The target is a regulatory protein from Micrococcales, possibly a single domain of it.

Target sequence: MRQIPVDQAALGGLVAVGVRPKMIRPDGGQGEPHQKGNADGLPVWSVEVLRRGDAEEASELLNVSVASSTRPEADGPVTFSGLAGIPWNFNGKSGVAFVAAGVSPASGSGRQGSKPGAEG

Starting nanobody, numbered sequentially along the chain: QVQLQESGGGLVQAGGSLRLSCAASGYTISSFALGWYRQAPGKEREFVAAITSRGSTDYADSVKGRFTISRDNAKNTVYLQMNSLKPEDTAVYYCAAYEFRGDPRRYWGQGTQVTVSS

Predicted structure:
């Protein structure tokens, strides 16, 4: 499947809001789910991303697949390495899957600290 | 059967403060990110703030330094503290929960009206 490089700077800010194992079911959906592996046998993770547009534009939601031996540390603003789209077409339906070689914190990211006891 | 219910909206004079709450039921927020959006009459719904399950936050540029999103996992509630309110902040404010399994989508609350008079 051909990968099309994505100009990440043109997407605006990307905020990781979760990381989950990317699960598949073998045997056409009949088998037990397990985490997808890539060609090198690395586990594949789905990094869950909010993409912010211009100030008045609604945020979009993306899943970005990343292969890594360990769960990626992605929380809050992030930058992906090698972000690409994989166009697909199947039975008259089409879409784009997002992949990246890696993920790291974006420079200048902020975090909300928890207050002891007050937030429960 | 996820339900999100906003409260705390109302009429306030410019420069004033309000605190919005979003109580979740049928859904435990501790493992999820949540956000606030707003929609002024005749405009599209726009992003205001988000908070991750670990407490990292993001804000629209127009509200940075004035609004603070927070969460209370024990009360299953997310908050938006709005200070230094301006007439431009007048909108219906919506709480959102994010779902990424399958096609990504947002679950919306019913909204709460905030009106800022000059």
């Amino acid at each position: 499947m051909r990968q099309i490089p994505v100009d990440q700077a043109a997407l605006g800010g990307l905020v990781a809001v979760g990381v989950r194992p990317k699960m598949i079911r073998p045997d056409g959906g009949q088998g037990e789910p397990h985490q997808k592996g890539n060609a090198d046998g690395l586990p594949v993770w789905s990094v869950e991303v909010l993409r912010r547009g211009d100030a008045e534009e609604a945020s979009e939601l993306l899943n970005v697949s990343v292969a890594s031996s360990t769960r990626p540390e992605a929380d809050g603003p992030v930058t992906f390495s090698g972000l690409a789209g994989i166009p697909w077409n199947f039975n008259g339906k089409s879409g784009v899957a997002f992949v990246a070689a890696g993920v790291s914190p974006a420079s200048g990211s902020g975090r909300q600290g928890s207050k002891p006891g007050a937030e429960g | 059967q996820v339900q999100l219910q906003e409260s705390g909206g109302g009429l306030v004079q410019a420069g004033g403060s309000l605190r919005l709450s979003c109580a979740a039921s049928g859904y435990t927020i501790s493992s999820f990110a949540l956000g606030w959006y707003r929609q002024a009459p005749g405009k599209e719904r726009e992003f205001v703030a988000a908070i991750t399950s670990r407490g990292s936050t993001d804000y629209a540029d127009s509200v940075k330094g004035r609004f603070t999103i927070s969460r209370d996992n024990a009360k299953n509630t997310v908050y938006l503290q709005m200070n230094s309110l301006k007439p431009e902040d007048t909108a219906v404010y919506y709480c959102a929960a994010y779902e990424f399994r399958g096609d990504p989508r947002r679950y919306w609350g019913q909204g709460t009206q905030v009106t800022v008079s000059s």

All structures and binding outcomes described here are computed predictions rather than measurements.

## Mutant 1: S56T/F100Q

When it comes to S56T/F100Q, predicted binding gets far worse than that of the starting design. In the binder's CDR2, S56 hydrogen-bonds to and packs against target D75. In CDR3, F100 lies against target V17, E48, V49, L61, L62 and N63, with a backbone hydrogen bond to N63. The mutant cannot be placed reliably on the target. A polar glutamine plausibly suits this largely hydrophobic patch poorly, but the two mutations cannot be separated. Neither is kept.

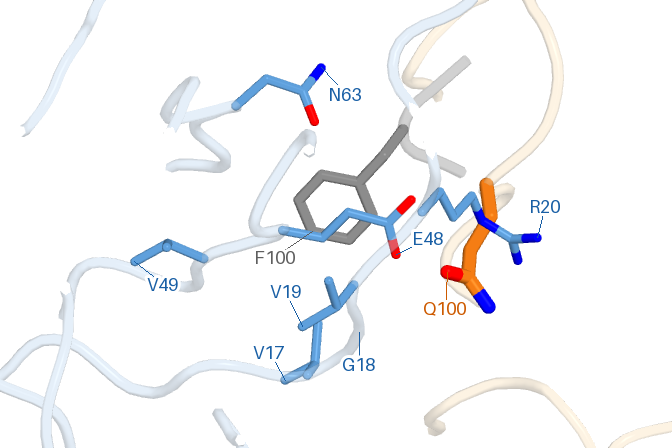
F100Q laid onto the earlier design's pose, with the old side chain in gray, the new one in orange and target residues, including V17, V49 and N63, in blue. In every panel, a dashed line is a polar contact in that particular model; the text counts only contacts that most of the models share.

## Mutant 2: R54G

All told, the R54G mutant is predicted to bind more strongly. R54, in CDR2, forms a salt bridge with target E73 and rests on D75, whereas glycine only grazes D75. The pose shifts: binder T52 stops packing against D75, and binder S53 gains two hydrogen bonds to the backbone of target V17. A more flexible loop may permit this exchange. R54G becomes the best design so far.

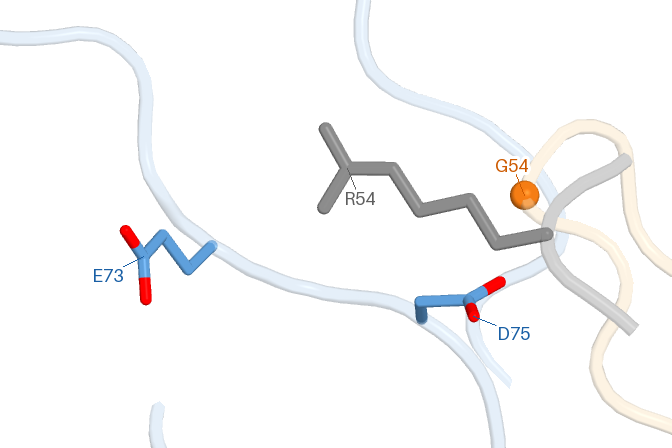
R54G beside target E73 and D75.

## Mutant 3: E99D

For E99D, the direction of predicted binding is downward. E99, in CDR3, only brushes target L61, and the shorter aspartate makes no lasting contact. So small a change in contacts does not explain the decline. The mutation is dropped.

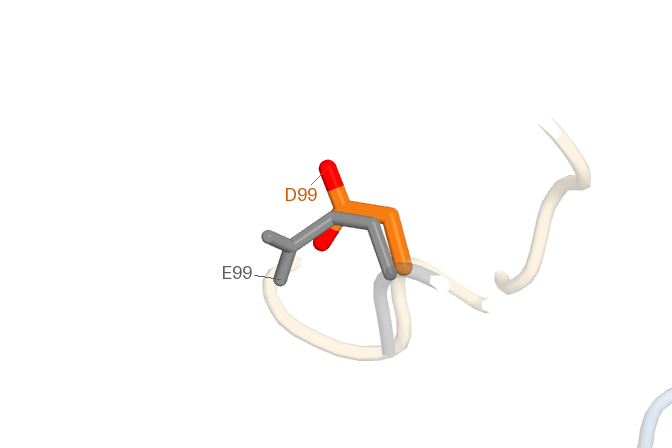
E99D, with no target residue near enough to be drawn.

## Mutant 4: R106Y

R106Y is expected to bind far more loosely than the best design so far. R106, in CDR3, hydrogen-bonds to both the backbone and the side chain of target S59. With tyrosine, no dependable pose emerges, perhaps because a broad, rigid ring fits badly beside this target loop. Arginine is retained.

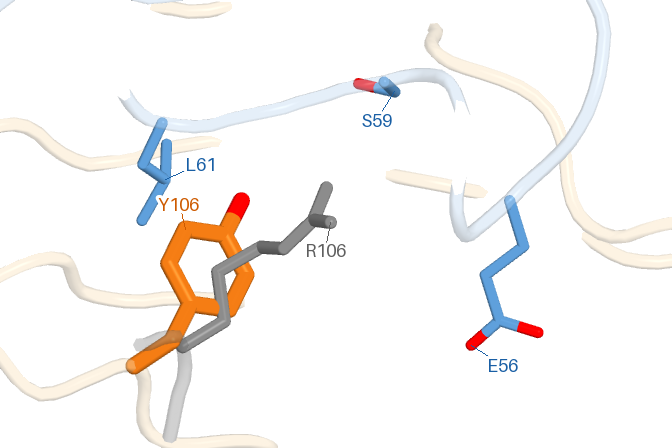
R106Y laid onto the earlier design's pose, near target E56, S59 and L61.

## Mutant 5: F100T

The predicted effect of F100T on binding is strongly unfavorable. Threonine is too short to span the target surface that phenylalanine covers, from V17 across to L61 and N63, and the binder's placement becomes uncertain. Because this mutation stands alone, it points to F100 as an anchor of the interface. It is discarded.

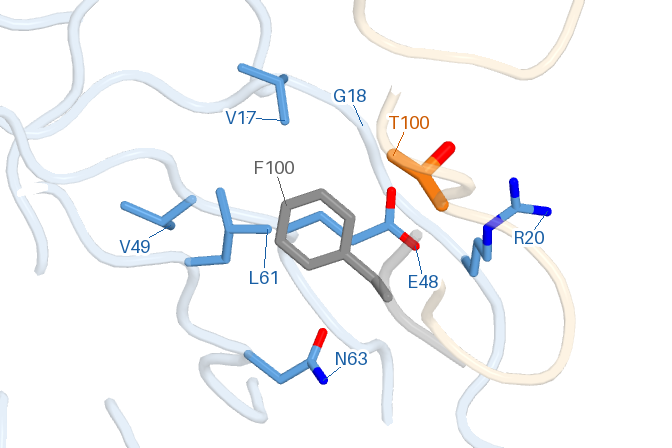
F100T laid onto the earlier design's pose, among target residues including V17, V49, L61 and N63.

## Mutant 6: G55N/F100M

With G55N/F100M, modelled binding gets far worse. G55, in CDR2, lies at the edge of contact with target D75 and A118, while F100 covers the patch around target V17 and L61. The mutant yields no trustworthy complex. Methionine is hydrophobic but lacks a flat ring, which may matter, although losing glycine could also disturb CDR2. Both are set aside.

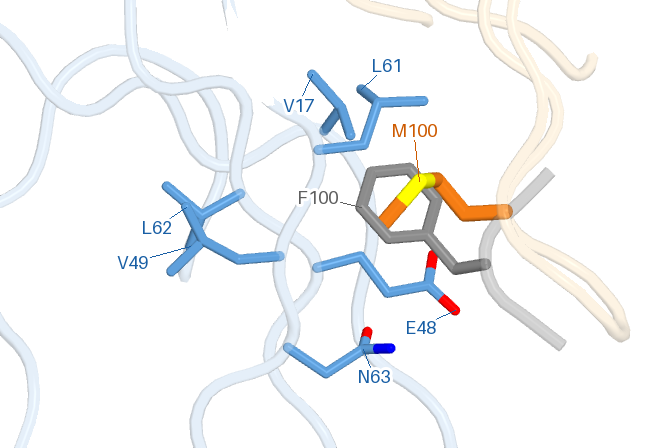
F100M against target V17, E48, V49, L61, L62 and N63.

## Mutant 7: G54V

Overall, the G54V mutant is predicted to bind much more weakly. G54 scarcely reaches target D75, yet valine leaves the binder without a well-defined pose. Size alone is an unlikely cause, since the starting arginine is accommodated. More probably, a hydrophobic side chain that branches next to the backbone suits neither the loop nor its acidic neighbor. Glycine stays.

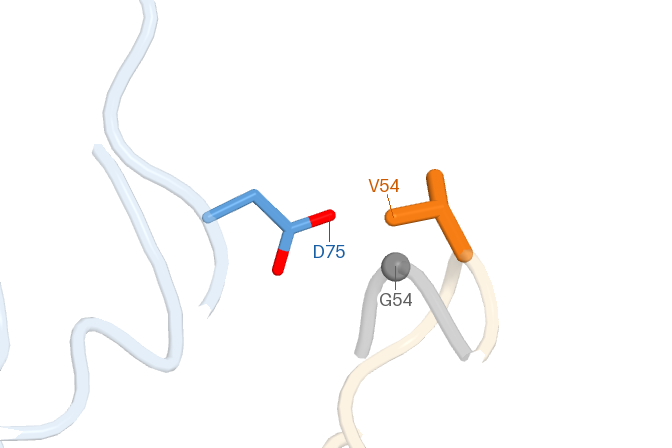
G54V next to target D75.

## Mutant 8: E99D/D103P

For E99D/D103P, predicted binding moves upward. E99 loses its faint contact with target L61, and position 103, also in CDR3, has no steady contact before or after. Elsewhere, binder T52 packs on target D75 again, binder S56 gains a hydrogen bond to the D75 backbone, and binder D58 meets target P77. The S53 bonds to target V17 and the F100 contact with target L62 are lost.

Since E99D alone is unfavorable, the gain appears to come from D103P, by itself or in combination with E99D. Proline may stiffen CDR3 in a useful shape. Both mutations join R54G in the best design so far.

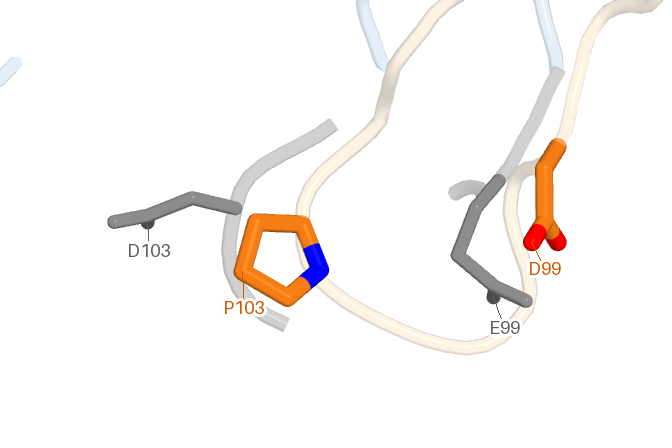
E99D/D103P, with no target residue close enough to be drawn.

## Mutant 9: S56E

S56E is expected to bind much more loosely than the best design so far. S56 sits against target D75 and hydrogen-bonds to both its side chain and its backbone. Glutamate replaces that small donor with a longer, negatively charged group that probably repels D75, and no reliable binding mode is found. Serine is kept.

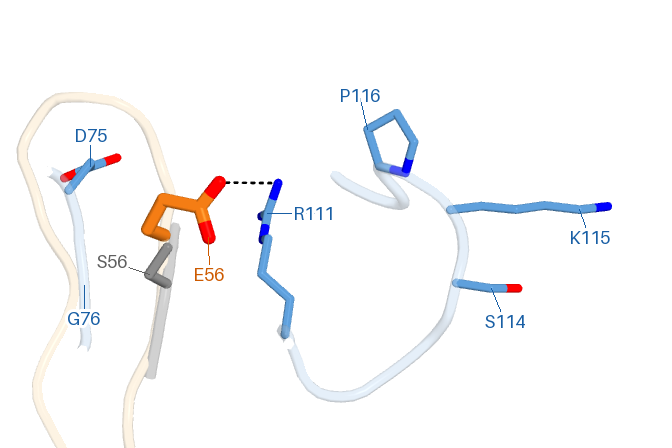
S56E near target residues including D75, G76 and R111.

## Mutant 10: T52S

T52S has an unfavorable effect on predicted binding. In CDR2, serine preserves threonine's hydrogen bond to target D75 and its contact with target V17, but no longer packs against D75. The S56 bond to the D75 backbone and the D58 contact with target P77 also disappear. Binder S31 gains a backbone hydrogen bond to target R20, and S53 bonds to V17 again, evidently without compensating. The threonine methyl group may help seat CDR2, and T52 remains.

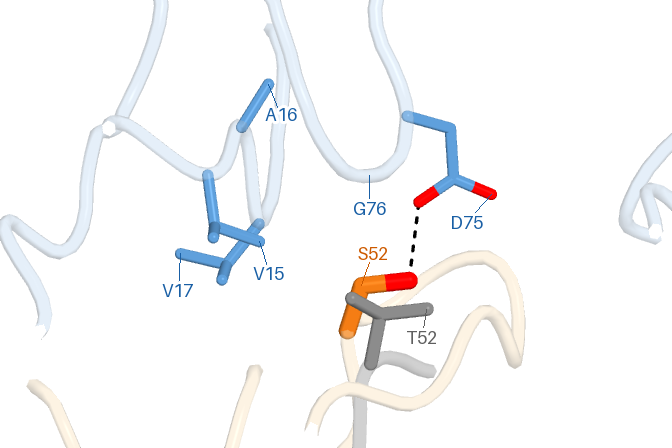
T52S beside target V15, A16, V17, D75 and G76.

## Mutant 11: S56H

In the case of S56H, predicted binding gets far worse. Histidine lies across target D75, G76 and P77 but makes neither of serine's hydrogen bonds. The binder shifts, regaining the S53 bonds to target V17 and the F100 contact with target L62, while T52 loses its packing on D75 and D58 leaves target V15 and P77. Broader contact seems a poor substitute for a small, well-placed hydroxyl. The mutation is not kept.

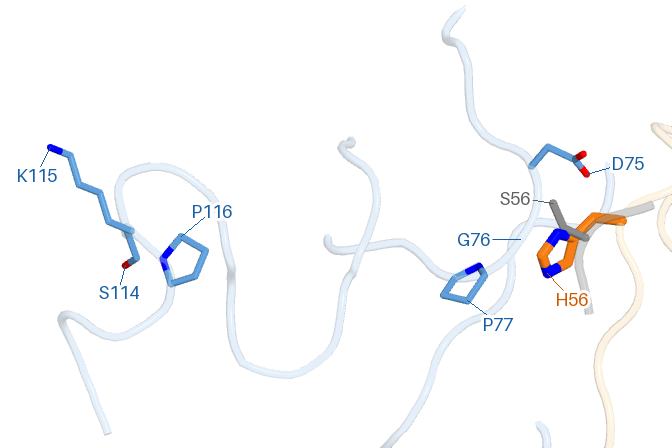
S56H near target residues including D75, G76 and P77.

## Mutant 12: T57P/Y98Q

Taken together, T57P/Y98Q is predicted to bind far more weakly. T57, in CDR2, makes only glancing contact with target P77, whereas Y98, in CDR3, rests on target L50 and L61. The mutant cannot be positioned with confidence. Glutamine may cover the two leucines poorly, or proline may distort the CDR2 backbone, and either could account for the result. Neither is carried forward.

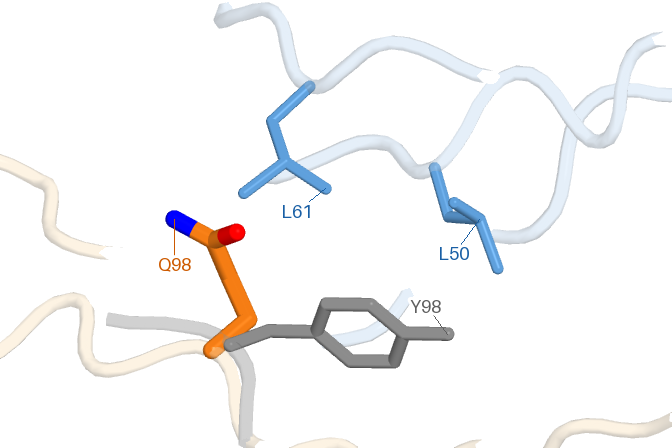
Y98Q laid onto the earlier design's pose, by target L50 and L61.

## Mutant 13: D58L

With D58L, the direction of predicted binding is steeply downward. D58, in CDR2, forms a salt bridge with target R52 and packs against V15, R52 and P77. Leucine retains only the V15 contact. In the shifted pose, framework Y37 loses its hydrogen bond to target S59, and T52 and S56 lose part of their hold on target D75. The S53 bonds to target V17 return and binder P104 reaches target L62, but the charge pairing appears to matter more. Aspartate stays.

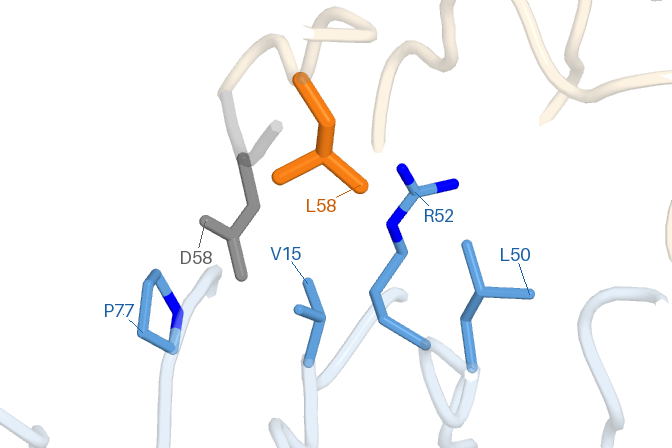
D58L among target V15, L50, R52 and P77.

## Mutant 14: G54R/R106I

G54R/R106I is expected to bind more tightly than the best design so far. The restored R54 again forms a salt bridge with target E73 and packs on D75, though it also lies near the like-charged target R111. I106 gives up arginine's hydrogen bonds to target S59 but still packs on L61, a natural partner for an aliphatic side chain. Framework E46 gains contact with target A55, and framework K64 is no longer close to the positive charge of target R52. Binder F47 leaves target L50, and S56 loses its bond to the D75 backbone.

Neither mutation can be credited alone, but the bonds from position 106 to S59 appear dispensable, suggesting that R106Y suffers from poor fit. Both are kept, alongside E99D/D103P.

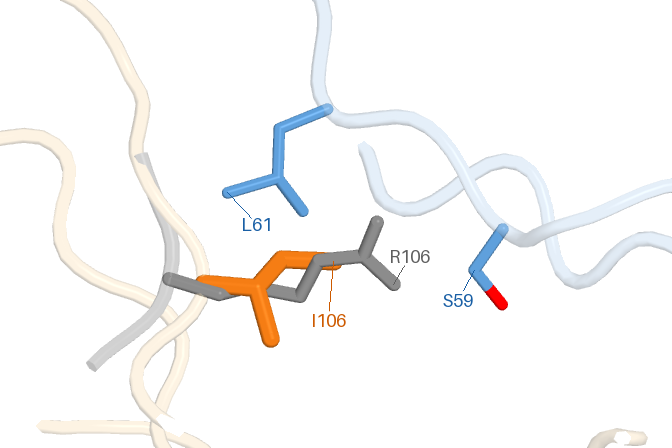
R106I beside target S59 and L61.

## Mutant 15: D58F/Y59W

The modelled effect of D58F/Y59W on binding is highly unfavorable. F58 abandons the salt bridge with target R52 and lies instead against G76, P77 and R111. W59, also in CDR2, keeps tyrosine's backbone hydrogen bond to R52 and adds contacts with target G110 and Q112. As the pose moves, binder S31 and F32 reach target R20, but S56 loses its packing on target D75 and F100 on target V49. The result agrees with D58L in suggesting a need for the salt bridge, although Y59W may contribute. Both are dropped.

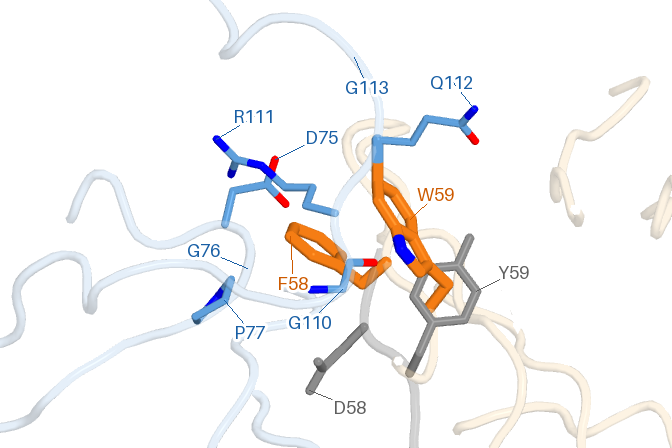
D58F/Y59W near target residues including G76, P77, R111 and Q112.

## Mutant 16: S56L/Y59R

As for S56L/Y59R, predicted binding gets much worse. L56 touches target D75 and G76 but cannot make serine's hydrogen bond to D75. R59 preserves the backbone bond to target R52 and adds a salt bridge with target E119, near the end of the chain. Losing the hydroxyl is a plausible cause, given S56E and S56H, though this pair does not isolate it. Neither mutation is kept.

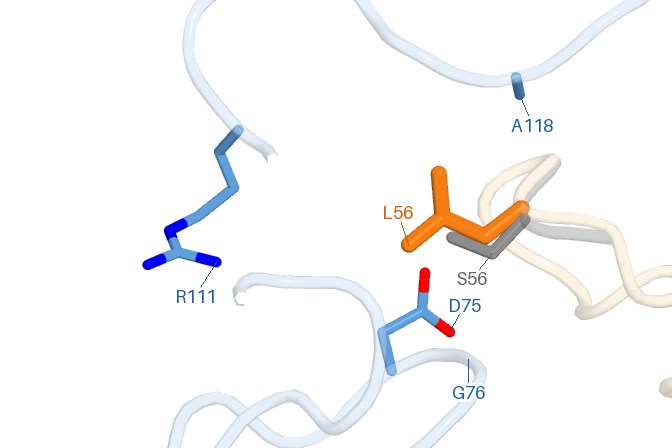
S56L near target D75, G76, R111 and A118.

## What the target asks of a binder

The best design overall is mutant 14, which differs from the start by E99D/D103P/R106I. It is predicted to bind far better than the starting nanobody, with a confidently modelled interface.

Final sequence: QVQLQESGGGLVQAGGSLRLSCAASGYTISSFALGWYRQAPGKEREFVAAITSRGSTDYADSVKGRFTISRDNAKNTVYLQMNSLKPEDTAVYYCAAYDFRGPPRIYWGQGTQVTVSS

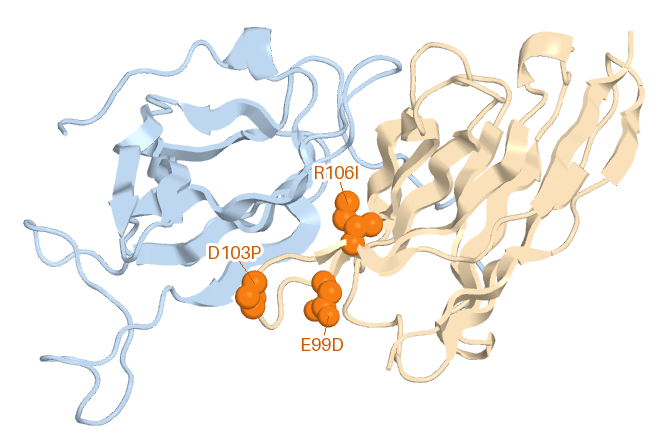
The final complex, with the target in pale blue, the binder in pale orange and the side chains that differ from the start as orange spheres.

The predictions favor a binder that covers the target's hydrophobic strand surface, formed by V17, V49, L50 and L61, with the aromatic rings of F100 and Y98, supported by P104 and I106. The evidence is firmest for F100, as Y98 is changed only in a pair. Against the neighboring loops, they favor precise polar contacts: the small hydroxyl side chains of T52 and S56 at target D75, and the negative charge of D58 at target R52. Binder position 54 accepts either glycine or an arginine that reaches target E73. Proline at 103 appears helpful, at least alongside D99, without steadily touching the target.

The predictions disfavor smaller or polar replacements for F100, bulky or acidic residues at 56, hydrophobic residues at 58, serine at 52, valine at 54 and tyrosine at 106. In these mutants, extra contacts around the edges do not make up for losing the central polar pairings.